Q: A tyrosine on one of the target's helices sits at the heart of this site, with binder residues gathered around it. The target is an ECF sigma factor, or possibly one domain of it: MPMNTKSCTGSKHPGVRKLQRLLNSRRRMKDIESHLQRLEVEAQDERSSTPEQQLNLNTAQRDLNNEFRTLSKERYELWTLICKMPNDIERTFLENRYYFGMSMKEVIEDMNYSEAQIYNIQRNAVKSFCQVFSKNK

The starting binder is a nanobody, numbered sequentially along its chain: QVQLQESGGGLVQAGGSLRLSCAASGSILSRFATGWYRQAPGKQRELVAVIFLEDPDYADSVKGRFTISRDNAKNTVYLQMDSLRPEDTAVYYCNAKDMYYRPEGYWGQGTQVTVSS

Backbone model:
């Protein structure tokens, strides 16, 4: 069993896992939107399709829309927690890194801090978020 | 594209009430979290209340005093502000933030709320 896993990669804190889910959800939602666009084209292209084909399209669209809605609710919930953090710089970092999905390189360039400063901001922001998450869980 | 127009601000005595309205020119249906931020002089803009779908959230400083609600037919979000205090004095801005995955957000021009003792 790993002793103290608060190092950058392998943290088991529930708040850290939620931040990772927030980051990952952006990619999944974009993929769902692309898939739904392809299904819409298929539905428009052949309205004389069989009843079985129509049912399969409807089911796929419904399932994808339900997943998309669930992800949006999770993103809203986590974003409101970020907004409750007291430090403006830490809020901006978490929004850029996890909500908008910017790479660390992009965050360093955007926020106009040194690389060392950004890593310190990250450490403090994640810690502060975990406190807010635990308080509001 | 969404355009937001606030109304309902003004001068009120402490303990009084105001109702802010935010009318949107475009659909703010299931896609946007819509609500209010406020900014007092010399302070950072802070989130006051927001609603996404039917799920409201509030800053701790206003819980129990402010109520956010949404009228989808009128494409309008309301903030009922009761038991107002001098520290609620600020410019209140309506905001709509995309909850999907796009970095889109829209702001109104702001409405002044002034609470005198």
């Amino acid at each position: 069993m790993p002793m103290n896993t608060k190092s950058c990669t392998g943290s088991k804190h529930p708040g850290v896992r939620k931040l990772q889910r927030l980051l990952n959800s952006r990619r999944r939602m974009k993929d769902i939107e692309s898939h739904l666009q392809r299904l819409e084209v298929e539905a428009q292209d052949e309205r004389s399709s069989t009843p079985e084909q129509q049912l399969n399209l409807n089911t796929a669209q419904r399932d994808l829309n339900n997943e998309f809605r669930t992800l949006s609710k999770e993103r809203y919930e986590l974003w409101t927690l970020i907004c409750k953090m007291p430090n403006d710089i830490e809020r901006t970092f978490l929004e850029n890194r996890y909500y908008f999905g910017m790479s660390m390189k992009e965050v360093i360039e955007d926020m106009n801090y040194s690389e060392a400063q950004i890593y310190n901001i990250q450490r403090n922001a994640v810690k502060s978020f975990c406190q807010v998450f635990s308080k509001n869980k | 594209q969404v355009q937001l127009q606030e109304s309902g601000g003004g001068l009120v005595q402490a303990g009084g009430s105001l109702r802010l309205s935010c009318a949107a020119s475009g659909s703010i249906l299931s896609r946007f979290a819509t609500g209010w931020y406020r900014q007092a002089p010399g302070k950072q803009r802070e989130l006051v209340a927001v609603i996404f779908l039917e799920d409201p959230d509030y800053a701790d400083s206003v819980k129990g005093r402010f109520t956010i609600s949404r009228d989808n037919a009128k494409n309008t979000v309301y903030l009922q502000m009761d038991s107002l205090r001098p520290e609620d004095t600020a410019v209140y801005y309506c905001n709509a933030k995309d909850m999907y995955y796009r970095p889109e957000g829209y702001w109104g021009q702001g409405t002044q709320v002034t609470v005198s003792s």

How does it meet that tyrosine?

A: The tyrosine is target Y76, and binder A33, V50, F52, D55 and M99 pack against it. CDR3 spreads over neighbouring helices, while framework Q44 and L47 touch target D88 and C83. All structures and binding effects here are inferred by computation, and none is measured. Each step is compared with the reference, the best design so far.

Q: How do L53N, Y58D and Y100P together alter binding?

A: They are predicted to erode it severely, leaving no reliable pose. In the reference, CDR2's L53 rests on target K73, and Y58 grazes target K84. CDR3's Y100 packs against target M29, F68 and S72, with a backbone hydrogen bond to R75. Proline removes that ring and constrains the backbone, a plausible cause, though the three changes cannot be separated.

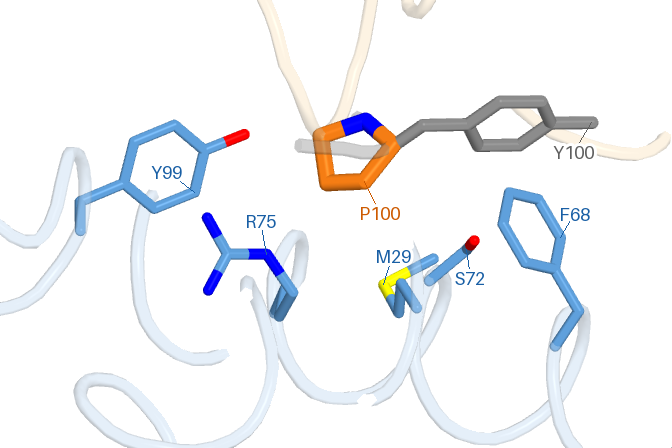
Y100P, with the old side chain in gray, the new one in orange, and target M29, F68, S72 and R75 in blue. Only one of the repeated predictions is pictured each time, with dashes for its possible hydrogen bonds; some don't hold up in repeat predictions, and the text doesn't count them.

Q: Does K97L improve or worsen binding?

A: It worsens predicted binding sharply, and no convincing complex forms. K97, in CDR3, lies against target W79 and Y99. Leucine would seem to suit those aromatic rings, so the contacts do not explain the loss. We keep the starting design.

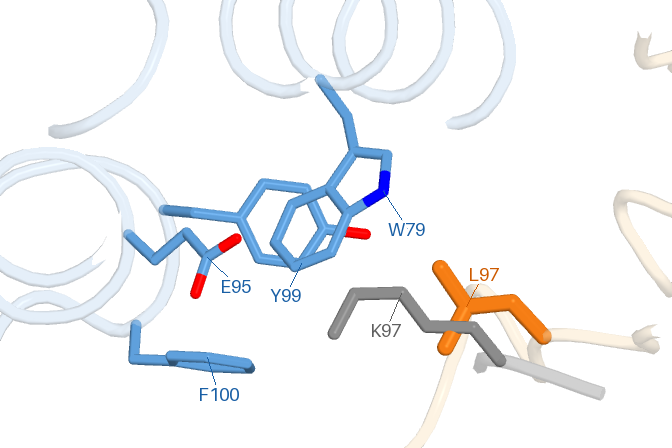
K97L beside target W79, E95, Y99 and F100.

Q: Is P56V expected to increase affinity?

A: No, a large decrease is expected, with no dependable pose. Binder P56 only brushes target Y76. Its rigid ring may instead shape CDR2, positioning the neighbours that grip the tyrosine.

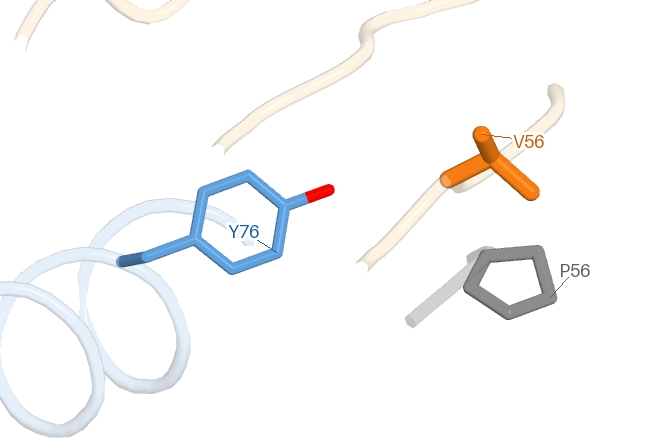
P56V near target Y76.

Q: Is binding enhanced by I51L, F52L and L53D?

A: No, predicted binding is greatly diminished, and the placement becomes uncertain. Within the reference's CDR2, I51 skims target Y76, F52 covers target S72, K73 and Y76, and L53 leans on K73. Aspartate could in principle pair with that lysine, but this combination also gives up an aromatic ring and a hydrophobic contact.

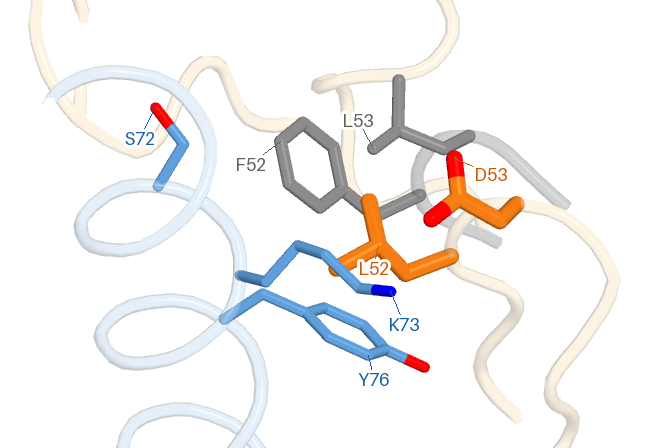
F52L and L53D with target S72, K73 and Y76.

Q: Could D57W, K97H and R102N weaken the interaction?

A: Unlikely; it is predicted to stay similar. In CDR2, W57 still touches target T80 and swaps a salt bridge to K84 for packing. H97 keeps target W79 and Y99, hydrogen-bonds to W79 and reaches F100. In CDR3, N102 gives up the salt bridge to target E33. Binder M99 gains a backbone hydrogen bond to target R75, while binder Y100 and Y101 lose some packing. Gains and losses may cancel, and the reference stands.

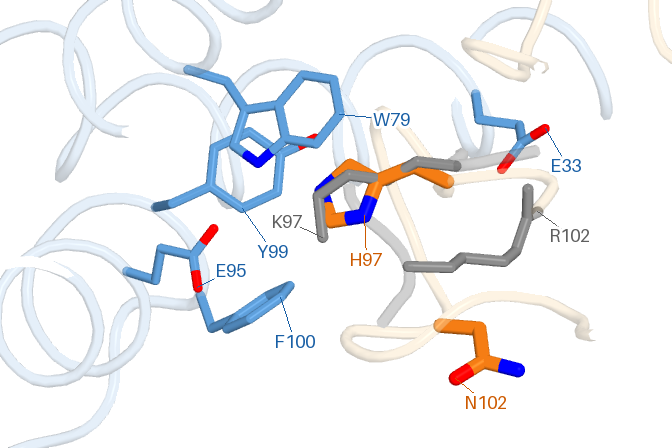
K97H and R102N with target E33, W79, Y99 and F100.

Q: Does F52L alone weaken the interaction?

A: Yes, the prediction is far weaker, without a credible pose. Leucine is hydrophobic too, but probably cannot match the broad, flat ring lying across target S72, K73 and Y76. This change would be enough to account for the earlier result with I51L and L53D.

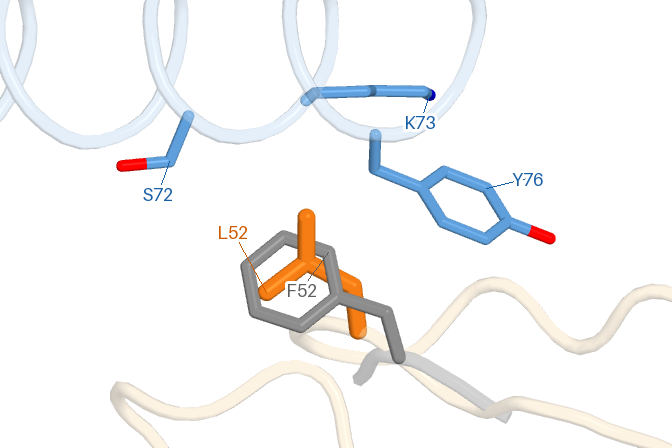
F52L against target S72, K73 and Y76.

Q: What does I51V do to binding?

A: It leaves predicted binding about as it is. Both side chains make only glancing contact with target Y76, so the lost carbon seems to matter little. The reference keeps I51.

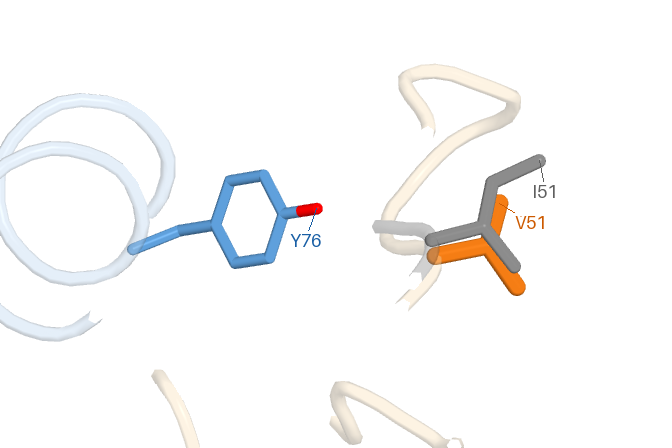
I51V near target Y76.

Q: Do K97I, Y101L and R102H improve or worsen binding?

A: They worsen it in the prediction. I97 keeps target W79 but loses Y99. In CDR3, L101 retains the packing on target R26, M29 and K30 and the backbone bond to R26, but loses F68 and the hydrogen bond to E33, having no hydroxyl. H102 drops the salt bridge to target E33 and just grazes R26. Binder Y100 also lets go of target S72 and R75, and binder Q44 of target D88. The losses are too widespread to assign to one change.

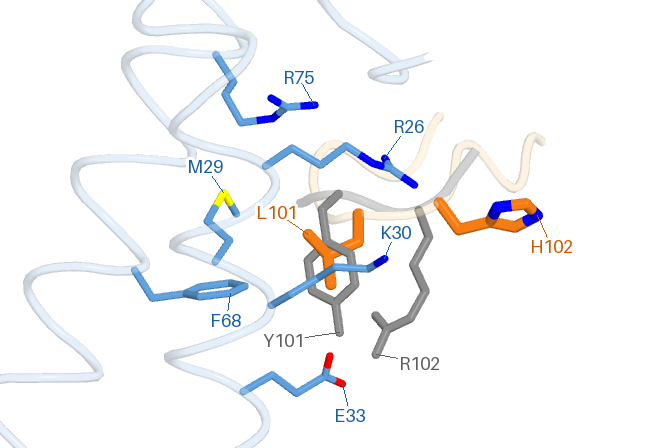
Y101L and R102H with target R26, M29, K30, E33 and F68.

Q: Is D98T expected to raise affinity?

A: No, a steep fall is expected, with no trustworthy pose. Binder D98 hydrogen-bonds to target Y99 through the backbone, which threonine could also do. Contacts leave this unexplained, though aspartate may support the shape of CDR3.

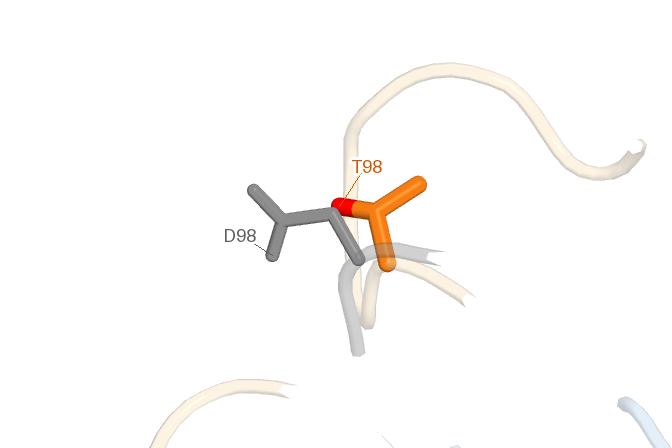
D98T, with no target residue close enough to be drawn.

Q: Is binding enhanced by P56Y, K97E and Y100W?

A: No, it is much diminished in the model, which finds no reliable arrangement. The variant removes the proline near target Y76, reverses the charge beside target W79 and Y99, and enlarges the ring against target M29, F68 and S72. Any could contribute, though both replacements of P56 so far accompany large losses.

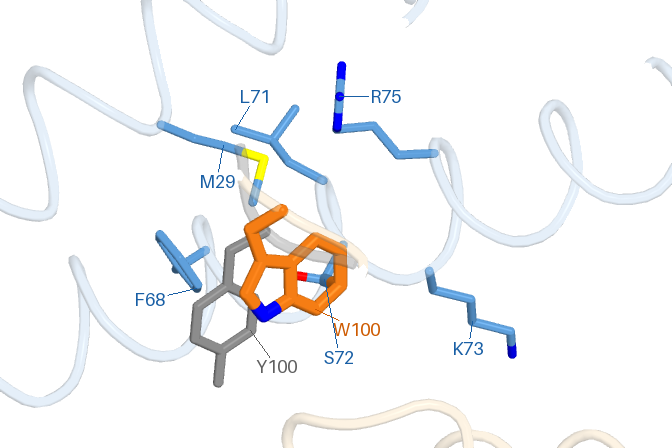
Y100W among target M29, F68, L71, S72, K73 and R75.

Q: Could D57V, K97P and E104S weaken the interaction?

A: Yes, they are predicted to weaken it, and the binder shifts. V57 loses the salt bridge to target K84, keeps T80 and adds packing and a backbone bond to Y76. P97 trades target W79 and Y99 for F100. Position 104 has no lasting contact either way. CDR1's R31 and F32 now engage target E33, S72 and F68, but binder D98 loses its backbone bond and binder M99 leaves target Y76 and W79. Proline may be reshaping CDR3.

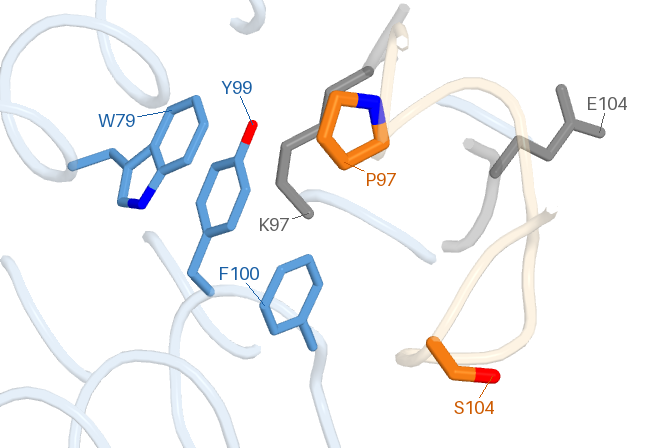
K97P and E104S with target W79, Y99 and F100, the old binder laid onto the new pose.

Q: Does R102G weaken the interaction?

A: No, the predicted interaction tightens, and this becomes the reference. The salt bridge to target E33 disappears and glycine merely brushes target R26 and F100, yet binder M99 gains a backbone hydrogen bond to target R75. That bond also appears in the variant containing R102N. Removing a long, positive side chain near the target's arginines may let CDR3 settle, with glycine's flexibility perhaps helping.

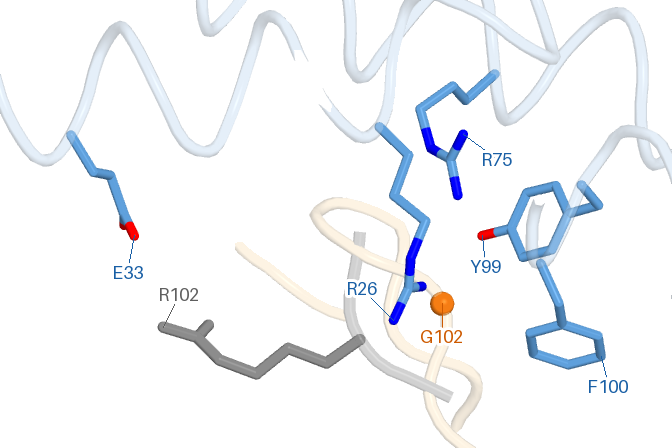
R102G with target R26, E33, R75, Y99 and F100.

Q: How do D55E, K97R and Y101R affect binding?

A: They erode predicted binding. In CDR2, E55 gains a salt bridge to target K73 and keeps its backbone bond to Y76, but stops packing on that ring. R97 holds target W79 while losing Y99 and the salt bridge that K97 makes with target E95 in the current reference. R101 pairs with target E33 but abandons R26, M29 and K30. Binder F52 and Y100 lose contacts too, though L53 and Y100 find new ones. The new charge pairs apparently do not repay the lost packing.

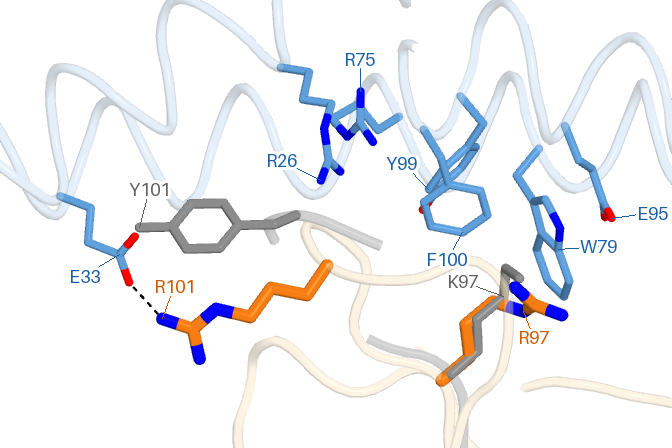
Y101R and K97R with target R26, E33, W79, E95 and Y99.

Q: Do F52Q, P56S and D57G improve or worsen binding?

A: They worsen it greatly in the prediction, leaving no clear pose. CDR2 loses its ring on target S72, K73 and Y76, its proline, and the side chain meeting target T80 and K84. A floppier loop with less packing would fit the earlier results at positions 52 and 56.

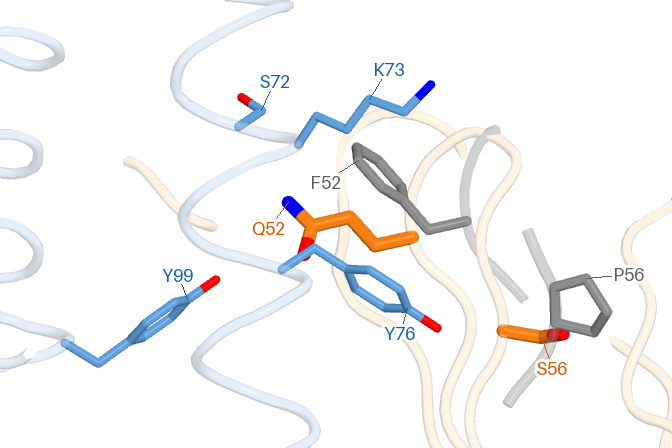
F52Q and P56S with target S72, K73 and Y76.

Q: Are S30N, D57N and K97L expected to increase affinity?

A: Yes, an increase is expected, and all three are carried forward. Position 30, in CDR1, has no persistent contact before or after. N57 keeps target T80 without the salt bridge to K84. L97 loses the salt bridge to target E95 but packs against W79, Y99 and F100, an aromatic cluster suited to a hydrophobic side chain. Binder L47 gains target W79 as binder M99 leaves it. K97L alone is strongly unfavorable in the starting design, so its effect seems to depend on R102G, the accompanying changes, or both.

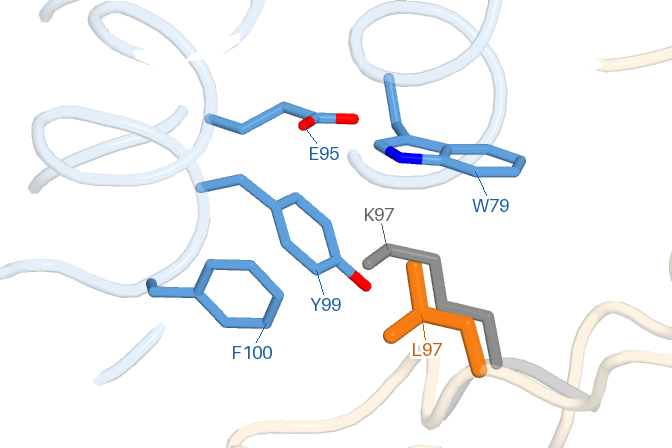
K97L with target W79, E95, Y99 and F100.

Q: Which design is best overall?

A: The one carrying S30N, D57N, K97L and R102G, predicted to bind far better than the start, with a confidently modelled interface: QVQLQESGGGLVQAGGSLRLSCAASGSILNRFATGWYRQAPGKQRELVAVIFLEDPNYADSVKGRFTISRDNAKNTVYLQMDSLRPEDTAVYYCNALDMYYGPEGYWGQGTQVTVSS

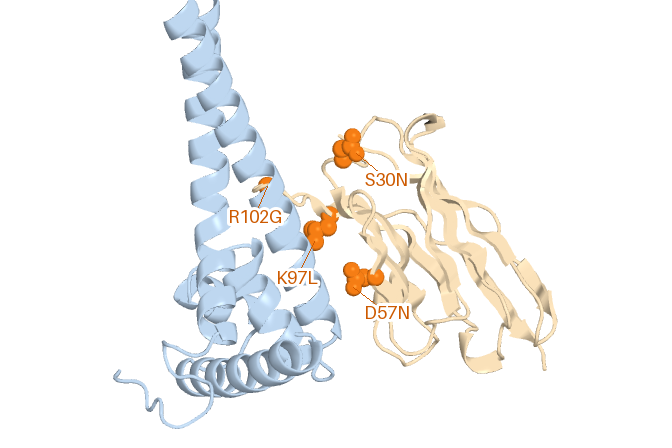
The final complex, with the target in pale blue, the binder in pale orange and the side chains that differ from the start as orange spheres.

Q: What does this target want from a binder?

A: The predictions favor close packing around target Y76, with an aromatic ring at binder position 52 and backbone hydrogen bonds from V50 and D55. They favor keeping binder P56 and D98, probably for loop shape. Tyrosines at binder positions 100 and 101 suit the surface from target R26 to E33 and from F68 to R75, although neither is tested alone. Glycine is favored at 102, and leucine at 97 fits target W79, Y99 and F100 in the final context.

The modelled salt bridges to target E33, K84 and E95 appear dispensable. The predictions argue against shrinking binder F52, replacing P56 or D98, using combinations that put proline into CDR3, and trading broad aromatic contact for charge pairs.